Mutating a nanobody against a DUF2185 domain-containing protein

The target was a DUF2185 domain-containing protein from an Actinomycetes bacterium, possibly just one domain of it: MSFNDPEHTMAFTTRRVTEQNYPVLVVSHDAEDGAWQFLCGTTNDPKEGVTEALGSMLERHPEIEELADLPLGWIAWREDETSAWIREPRPG

The starting binder was a 113-residue nanobody (VHH): QVQLQESGGGLVQPGGSLRLSCAASGTIDDSTLLGWYRQAPGKERELVASINGTDRLRYAESVEGRFTISRDNVKNTLYLQMNSLKPEDTAMYYCRDIMYGSWGQGTQVTVSS

Predicted structure:
């Protein structure tokens, strides 16, 4: 695993990603606590939010391994699962 | 939940200009990742421009130098200024909260002589 975080580290995601196999289209590496978010880009409903182990996320969505080097305070996003990632700092 | 509504589309001659607006029901500010997309008939939807903060602007190669994305904090509105319009710019234009994927109904831009 290319991530520096242990496999059991909990990341934020959505039920759509974990239960409905929606692709991960937005990834955030949050500066304030080092947390990872792996989002589908299709919902902002808090009831859709869940946590999932980083190792499980990598098993289900191995394409996110490309983003293991995304710096703290950065976001990566893409149009669809065949598109290249766009990486940029989050403002703030 | 942020709701987005596009306006400002219309019929314009080649070389003309239009300004699209995207009104938001929730706060759109420097921490919000926003974009304009377009979809021409028979084509896939494509990103036209995005804004992340006040100075991280991205443009599709096909519109760079002609389109300008901007945001007005007082009006809670995202804009797309489109200059030097070409027939190839004919499409339905949508604004989007990229992180969460909300879409409006779109506004039609038609560039025809």
């Amino acid at each position: 695993m290319s991530f520096n975080d242990p496999e059991h580290t909990m990341a934020f995601t959505t039920r759509r990603v974990t239960e409905q196999n929606y692709p991960v289209l937005v990834v955030s590496h949050d500066a304030e606590d080092g947390a990872w978010q792996f989002l589908c880009g299709t919902t902002n409903d808090p009831k859709e939010g869940v946590t999932e182990a980083l190792g499980s996320m990598l098993e289900r969505h191995p394409e996110i391994e490309e983003l293991a080097d995304l710096p703290l305070g950065w976001i990566a996003w893409r149009e669809d699962e065949t598109s290249a990632w766009i990486r940029e700092p989050r403002p703030g | 939940q942020v709701q987005l509504q596009e306006s400002g589309g219309g019929l314009v001659q080649p070389g003309g200009s239009l300004r699209l607006s995207c009104a938001a029901s929730g706060t759109i500010d420097d921490s919000t990742l926003l974009g304009w997309y377009r979809q021409a008939p028979g084509k896939e939807r494509e990103l036209v421009a995005s804004i992340n903060g006040t100075d991280r602007l991205r443009y599709a190669e096909s519109v760079e130098g002609r389109f300008t994305i901007s945001r007005d904090n007082v009006k809670n509105t995202l804009y797309l200024q489109m200059n030097s319009l070409k027939p190839e710019d004919t499409a339905m234009y949508y604004c989007r909260d990229i992180m969460y994927g909300s879409w409006g109904q779109g506004t039609q831009v038609t560039v025809s002589s």

The site combined target strands carrying V26, I75, W77, I86, E88 and P89 with loops carrying G41 to N44, E79, R90 and P91. In the starting model, binder residues L33, L47, S50 and I98 gathered around target W77, and the binder's framework Y37 hydrogen-bonded to target E79. CDR2 lay along the target's C-terminal stretch, while CDR3 reached the G41 to N44 loop, where binder R96 hydrogen-bonded to the G41 backbone.

Numbering runs sequentially along each chain, without an antibody scheme. Every structure and outcome here was computed, and nothing was measured. Each candidate was built on the best design so far, the current lead, and compared with it. All mutations were in the binder.

The first candidate was I98Y, in CDR3, where the isoleucine had rested against target W77. It scored below the starting design. No reliable binding arrangement was predicted, so there were no new contacts to read. Tyrosine is longer, flatter and more polar, and it may have fitted poorly where a compact aliphatic side chain had met the indole ring.

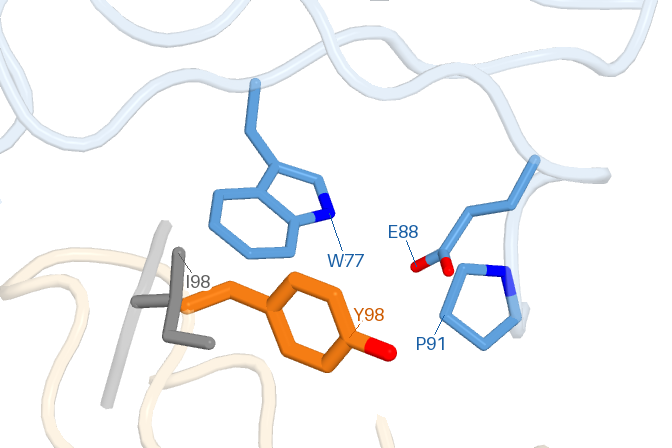
I98Y is shown with target W77, E88 and P91, with the old side chain in gray, the new one in orange and target residues in blue. Here and below, any dashes link polar atoms that lie close in one sampled model; the text counts only contacts that most of the models share.

Next came G53F with R58N, both in CDR2. G53 had only grazed target P91, and R58 had lain against target I86. Predicted affinity fell, and the model could not place the binder with confidence. Added bulk at 53 or lost reach at 58 could have been responsible, but the pair did not distinguish them.

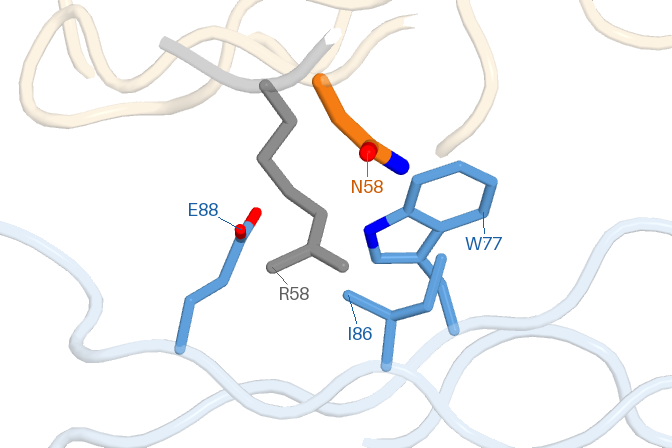
R58N is shown with target W77, I86 and E88.

Another candidate combined N52F in CDR2 with Y100G in CDR3. N52 had contacted target E88 and P91 and hydrogen-bonded to the P89 backbone. Y100 had leaned on target N44 and made a backbone-to-backbone hydrogen bond with T43. The pair was expected to reduce affinity. With no dependable pose, and with changes at separate edges of the site, neither mutation could be singled out.

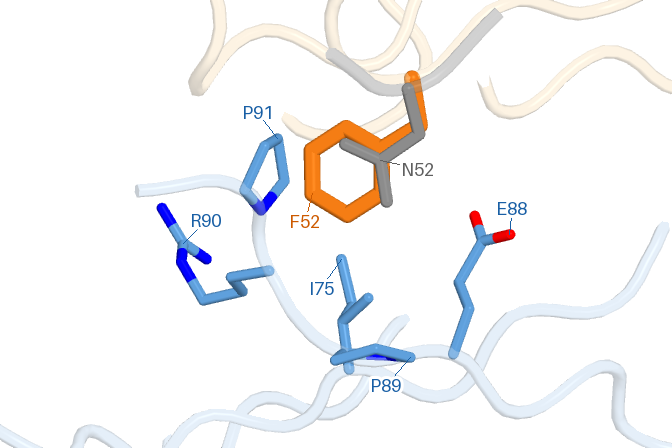
N52F is shown with target I75, E88, P89, R90 and P91.

S50Q was then paired with Y100S, changing the small CDR2 residue beside target W77 and the tyrosine at T43 and N44. This candidate scored below the current lead. Its placement was uncertain. Glutamine might have crowded W77, and serine might have left N44 uncovered.

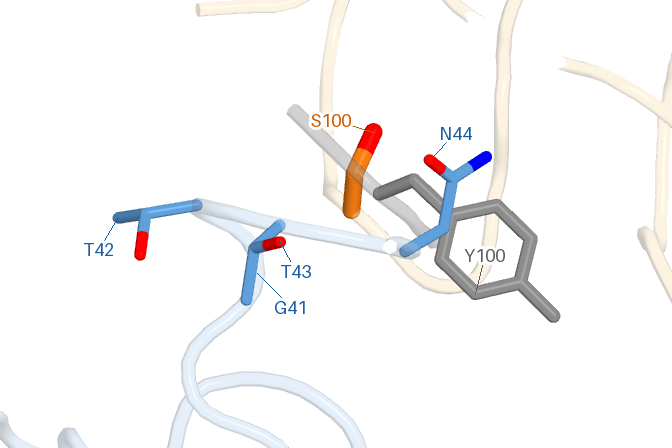
Y100S is shown with target G41, T42, T43 and N44.

Y100G was tried alone, removing the ring that had lain against target N44. Predicted affinity dropped, and no trustworthy complex emerged. Glycine can still make a backbone hydrogen bond like the one to T43, but it offers no side chain and loosens the loop, either of which could have mattered. Since this mutation was harmful alone, the earlier pairing said little about N52F.

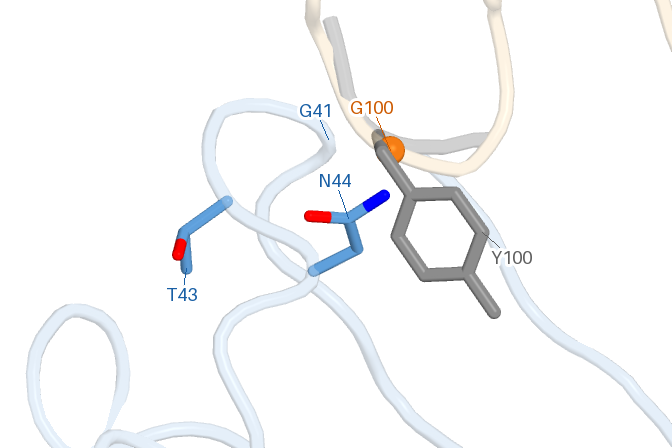
Y100G is shown with target G41, T43 and N44.

In CDR1, L33V shortened a leucine that had pressed against target W77. The change was expected to reduce affinity, and it left the binding pose unresolved. Valine is hydrophobic too, but it branches right beside the backbone and may not have presented the same surface to the ring.

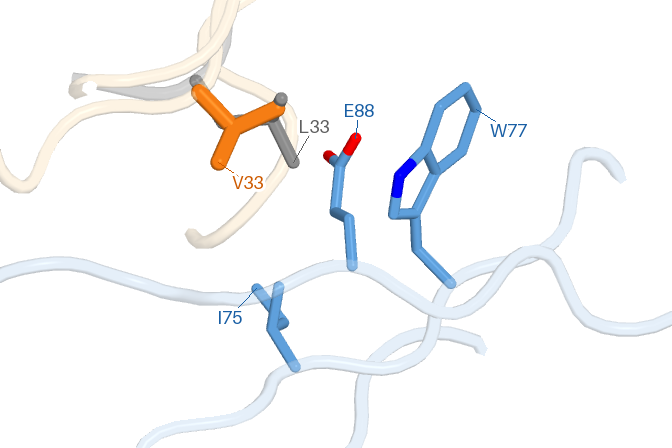
L33V is shown with target I75, W77 and E88.

R58H replaced the arginine that had run alongside target I86. The candidate scored below the current lead, with no well-defined docking. Histidine lacks arginine's long, flexible stem and is mostly uncharged at neutral pH, so it plausibly suited a surface with hydrophobic I86 and acidic E88 less well.

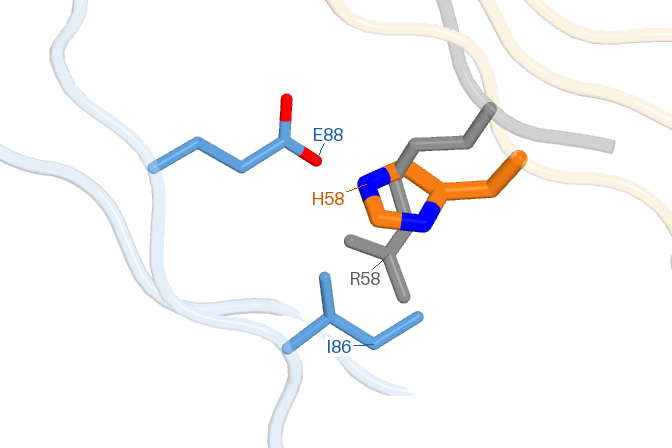
R58H is shown with target I86 and E88.

G53F was then made by itself, at the glycine that had skimmed target P91. Predicted affinity fell, and the model gave no convincing pose. There may have been too little room for a ring, or the CDR2 turn may have needed glycine's backbone freedom. This mutation could have accounted for the earlier result with R58N, whose own effect remained unknown.

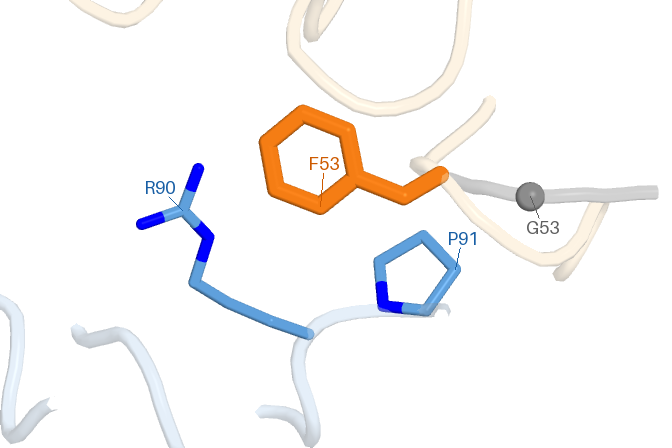
G53F is shown with target R90 and P91, with the variant laid onto the earlier design's pose.

Y100S also had a separate test, again at the tyrosine contacting target T43 and N44. It scored below the current lead and could not be positioned reliably. Serine is less flexible than glycine, so the two results together suggested that losing the large side chain was the main problem. They also left S50Q unjudged.

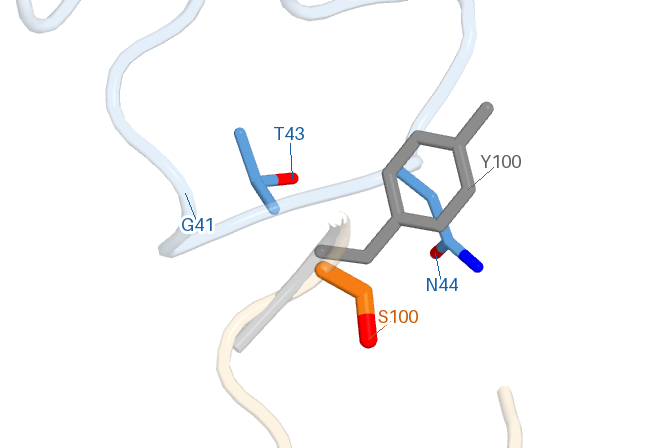
Y100S is shown with target G41, T43 and N44.

The neighboring CDR3 mutation M99I changed a methionine that had nestled against target V26, I75 and R90. Predicted affinity rose, and this candidate became the current lead. Isoleucine kept the same partners. Elsewhere, binder S31 gained a hydrogen bond to target R90 involving the backbone, and binder T54 came against P91. A stiffer, branched side chain probably suited the aliphatic V26 and I75 patch and let nearby loops settle against the target.

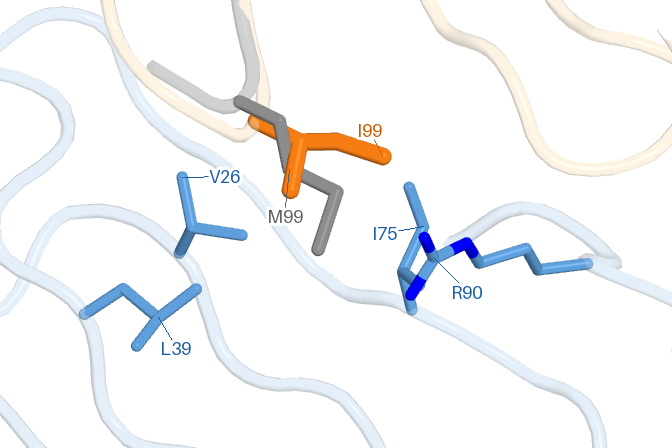
M99I is shown with target V26, L39, I75 and R90.

On that background came N52L. In the current lead's model, N52 had touched target E88 and hydrogen-bonded to it. The mutation was expected to enhance affinity and was carried forward. Leucine could not make that bond, but it lay against both E88 and P91, while binder T54 lost its contact with P91 and binder I99 its contact with R90. Covering the proline ring and the glutamate's carbon stem was apparently worth more than an exposed hydrogen bond, for which water competes.

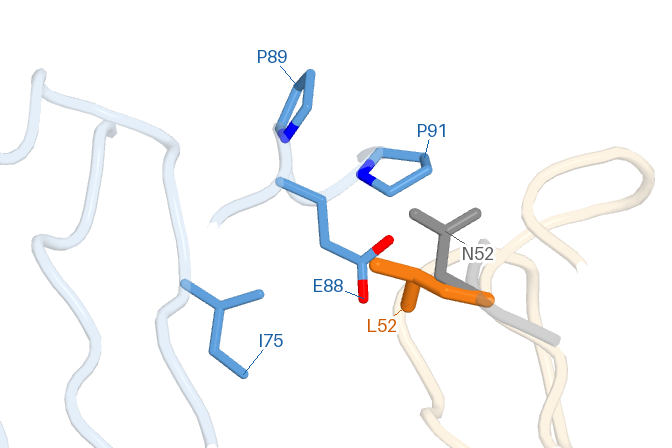
N52L is shown with target I75, E88, P89 and P91.

L33I swapped the leucine against target W77 for its isomer. This candidate scored far below the current lead, and no credible pose was found. Isoleucine matches leucine in size but shares valine's branch next to the backbone. Taken with L33V, that suggested the position depended on leucine's shape and that hydrophobicity was not enough.

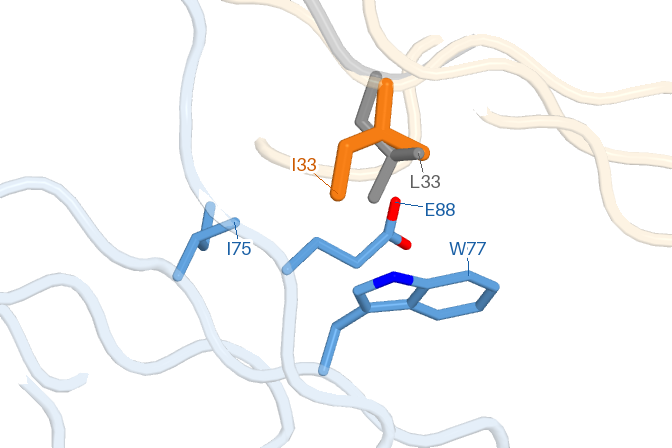
L33I is shown with target I75, W77 and E88.

The reverse swap, I98L, was made at the CDR3 isoleucine that also bordered target W77. Predicted affinity fell sharply, and the binder's position became uncertain. With both tyrosine and leucine disfavored, the likely requirement here was isoleucine's particular branching, either to fit the ring or to hold CDR3 in shape.

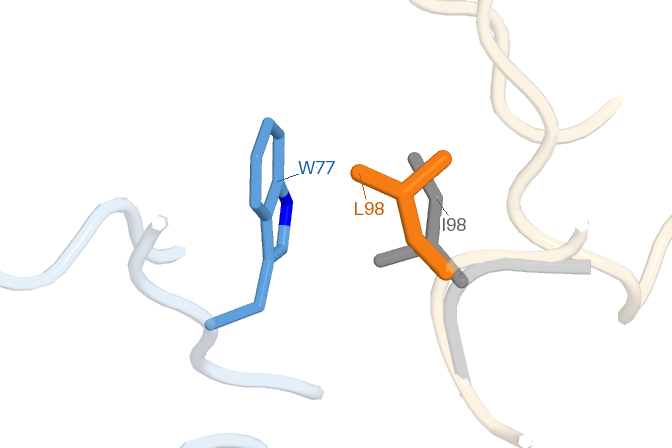
I98L is shown with target W77.

Back in CDR2, R56S trimmed an arginine that had rested on target P89. It scored above the current lead and replaced it. Serine made only glancing contact with E88 and P89, and binder R58 lost a salt bridge to target E88, so the contacts did not explain the gain. One possibility was that a long, mobile arginine cost more to immobilize than its contact repaid.

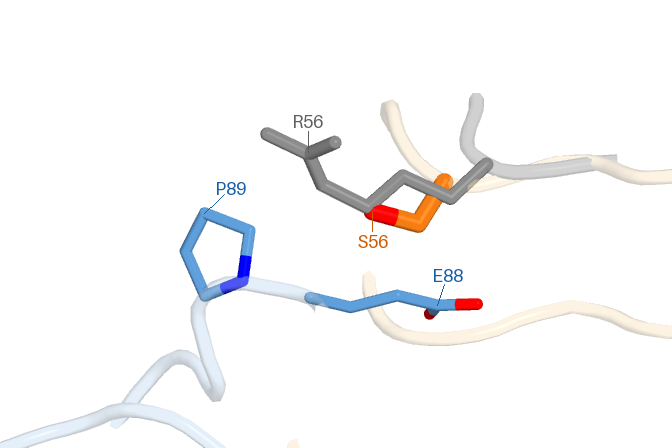
R56S is shown with target E88 and P89.

Y100W and S102V were introduced together in CDR3. Y100 had held the backbone hydrogen bond with target T43 and touched N44, and S102 had hydrogen-bonded to N44. Predicted affinity rose, and both mutations were kept. W100 preserved the T43 bond and the N44 contact and also reached target L39, while V102 met N44 through nonpolar contact. A larger ring extending to a hydrophobic residue fitted the earlier losses with glycine and serine, but neither mutation was tested alone, so the credit belonged to the pair.

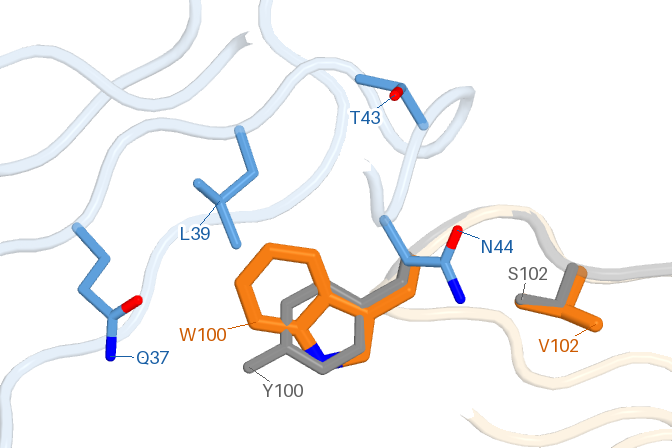
Y100W and S102V are shown with target Q37, L39, T43 and N44.

S50V altered the serine tucked beside target W77. The mutation was expected to reduce affinity and was not retained. Valine still touched W77, so the contacts gave no clear cause. The space around the ring, shared with binder L33, L47 and I98, may have favored a smaller or more polar residue.

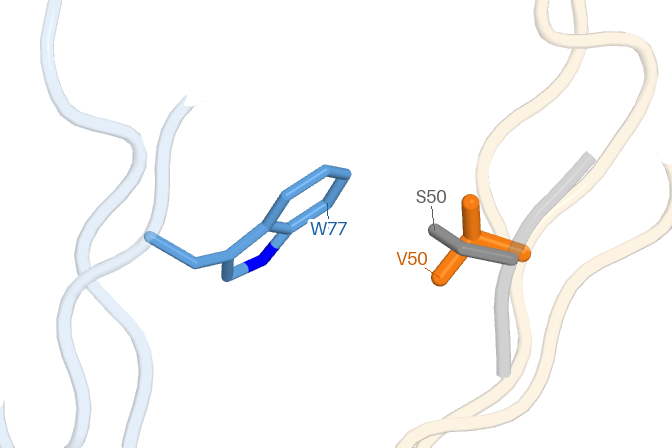
S50V is shown with target W77.

G53Y put a tyrosine at the glycine that had lightly brushed target P91. The candidate scored far below the current lead. Y53 lay against P89 and P91, and binder S56 gained a hydrogen bond to target E88, but binder L52 lost its contact with P91. The ring may have displaced a better-fitting neighbor or strained the turn. As with G53F, an aromatic residue here was unfavorable, even though this one made visible contacts.

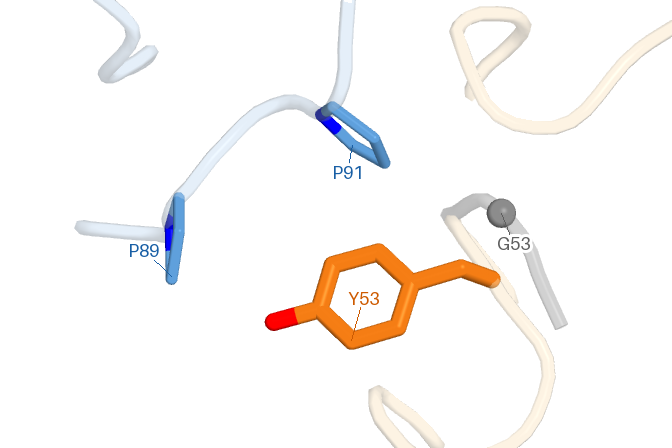
G53Y is shown with target P89 and P91.

The best design overall carried N52L, R56S, M99I, Y100W and S102V. It scored far above the starting design, and its interface was predicted with confidence. Its sequence was: QVQLQESGGGLVQPGGSLRLSCAASGTIDDSTLLGWYRQAPGKERELVASILGTDSLRYAESVEGRFTISRDNVKNTLYLQMNSLKPEDTAMYYCRDIIWGVWGQGTQVTVSS

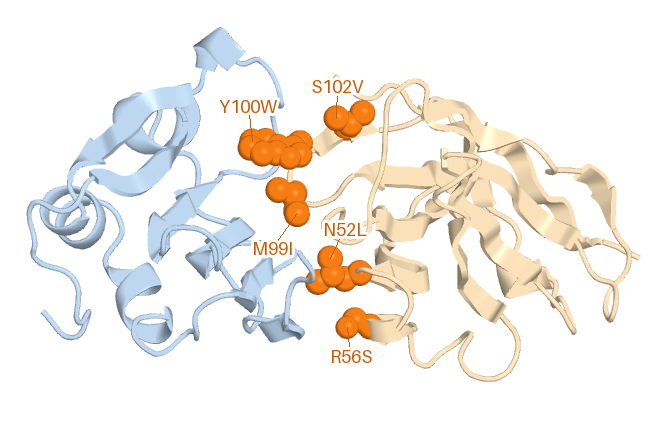
The final complex is shown with the target in pale blue, the binder in pale orange and the side chains that differ from the start as orange spheres.

For this target, the predictions favored a closely fitted set of side chains around W77: leucine at binder position 33, serine at 50 and isoleucine at 98. Even conservative swaps there lowered predicted affinity. Binder L47 against W77, Y37 bonded to E79 and R96 bonded to the G41 backbone persisted in the final model, though none was mutated to test its importance.

Around that center, the predictions favored isoleucine at 99 against target V26 and I75, and leucine at 52 against E88, R90 and P91, with binder D30 and S31 also meeting that end of the target. Position 100 did best with a large aromatic residue that kept the backbone bond to T43, with tryptophan reaching L39 and accompanied by valine at 102 beside N44. Serine was preferred to arginine at 56, while arginine at 58, against I86, was preferred to histidine. The changes to avoid, by these predictions, were aromatic rings in place of G53, small residues at 100 and reshaping the side chains around W77.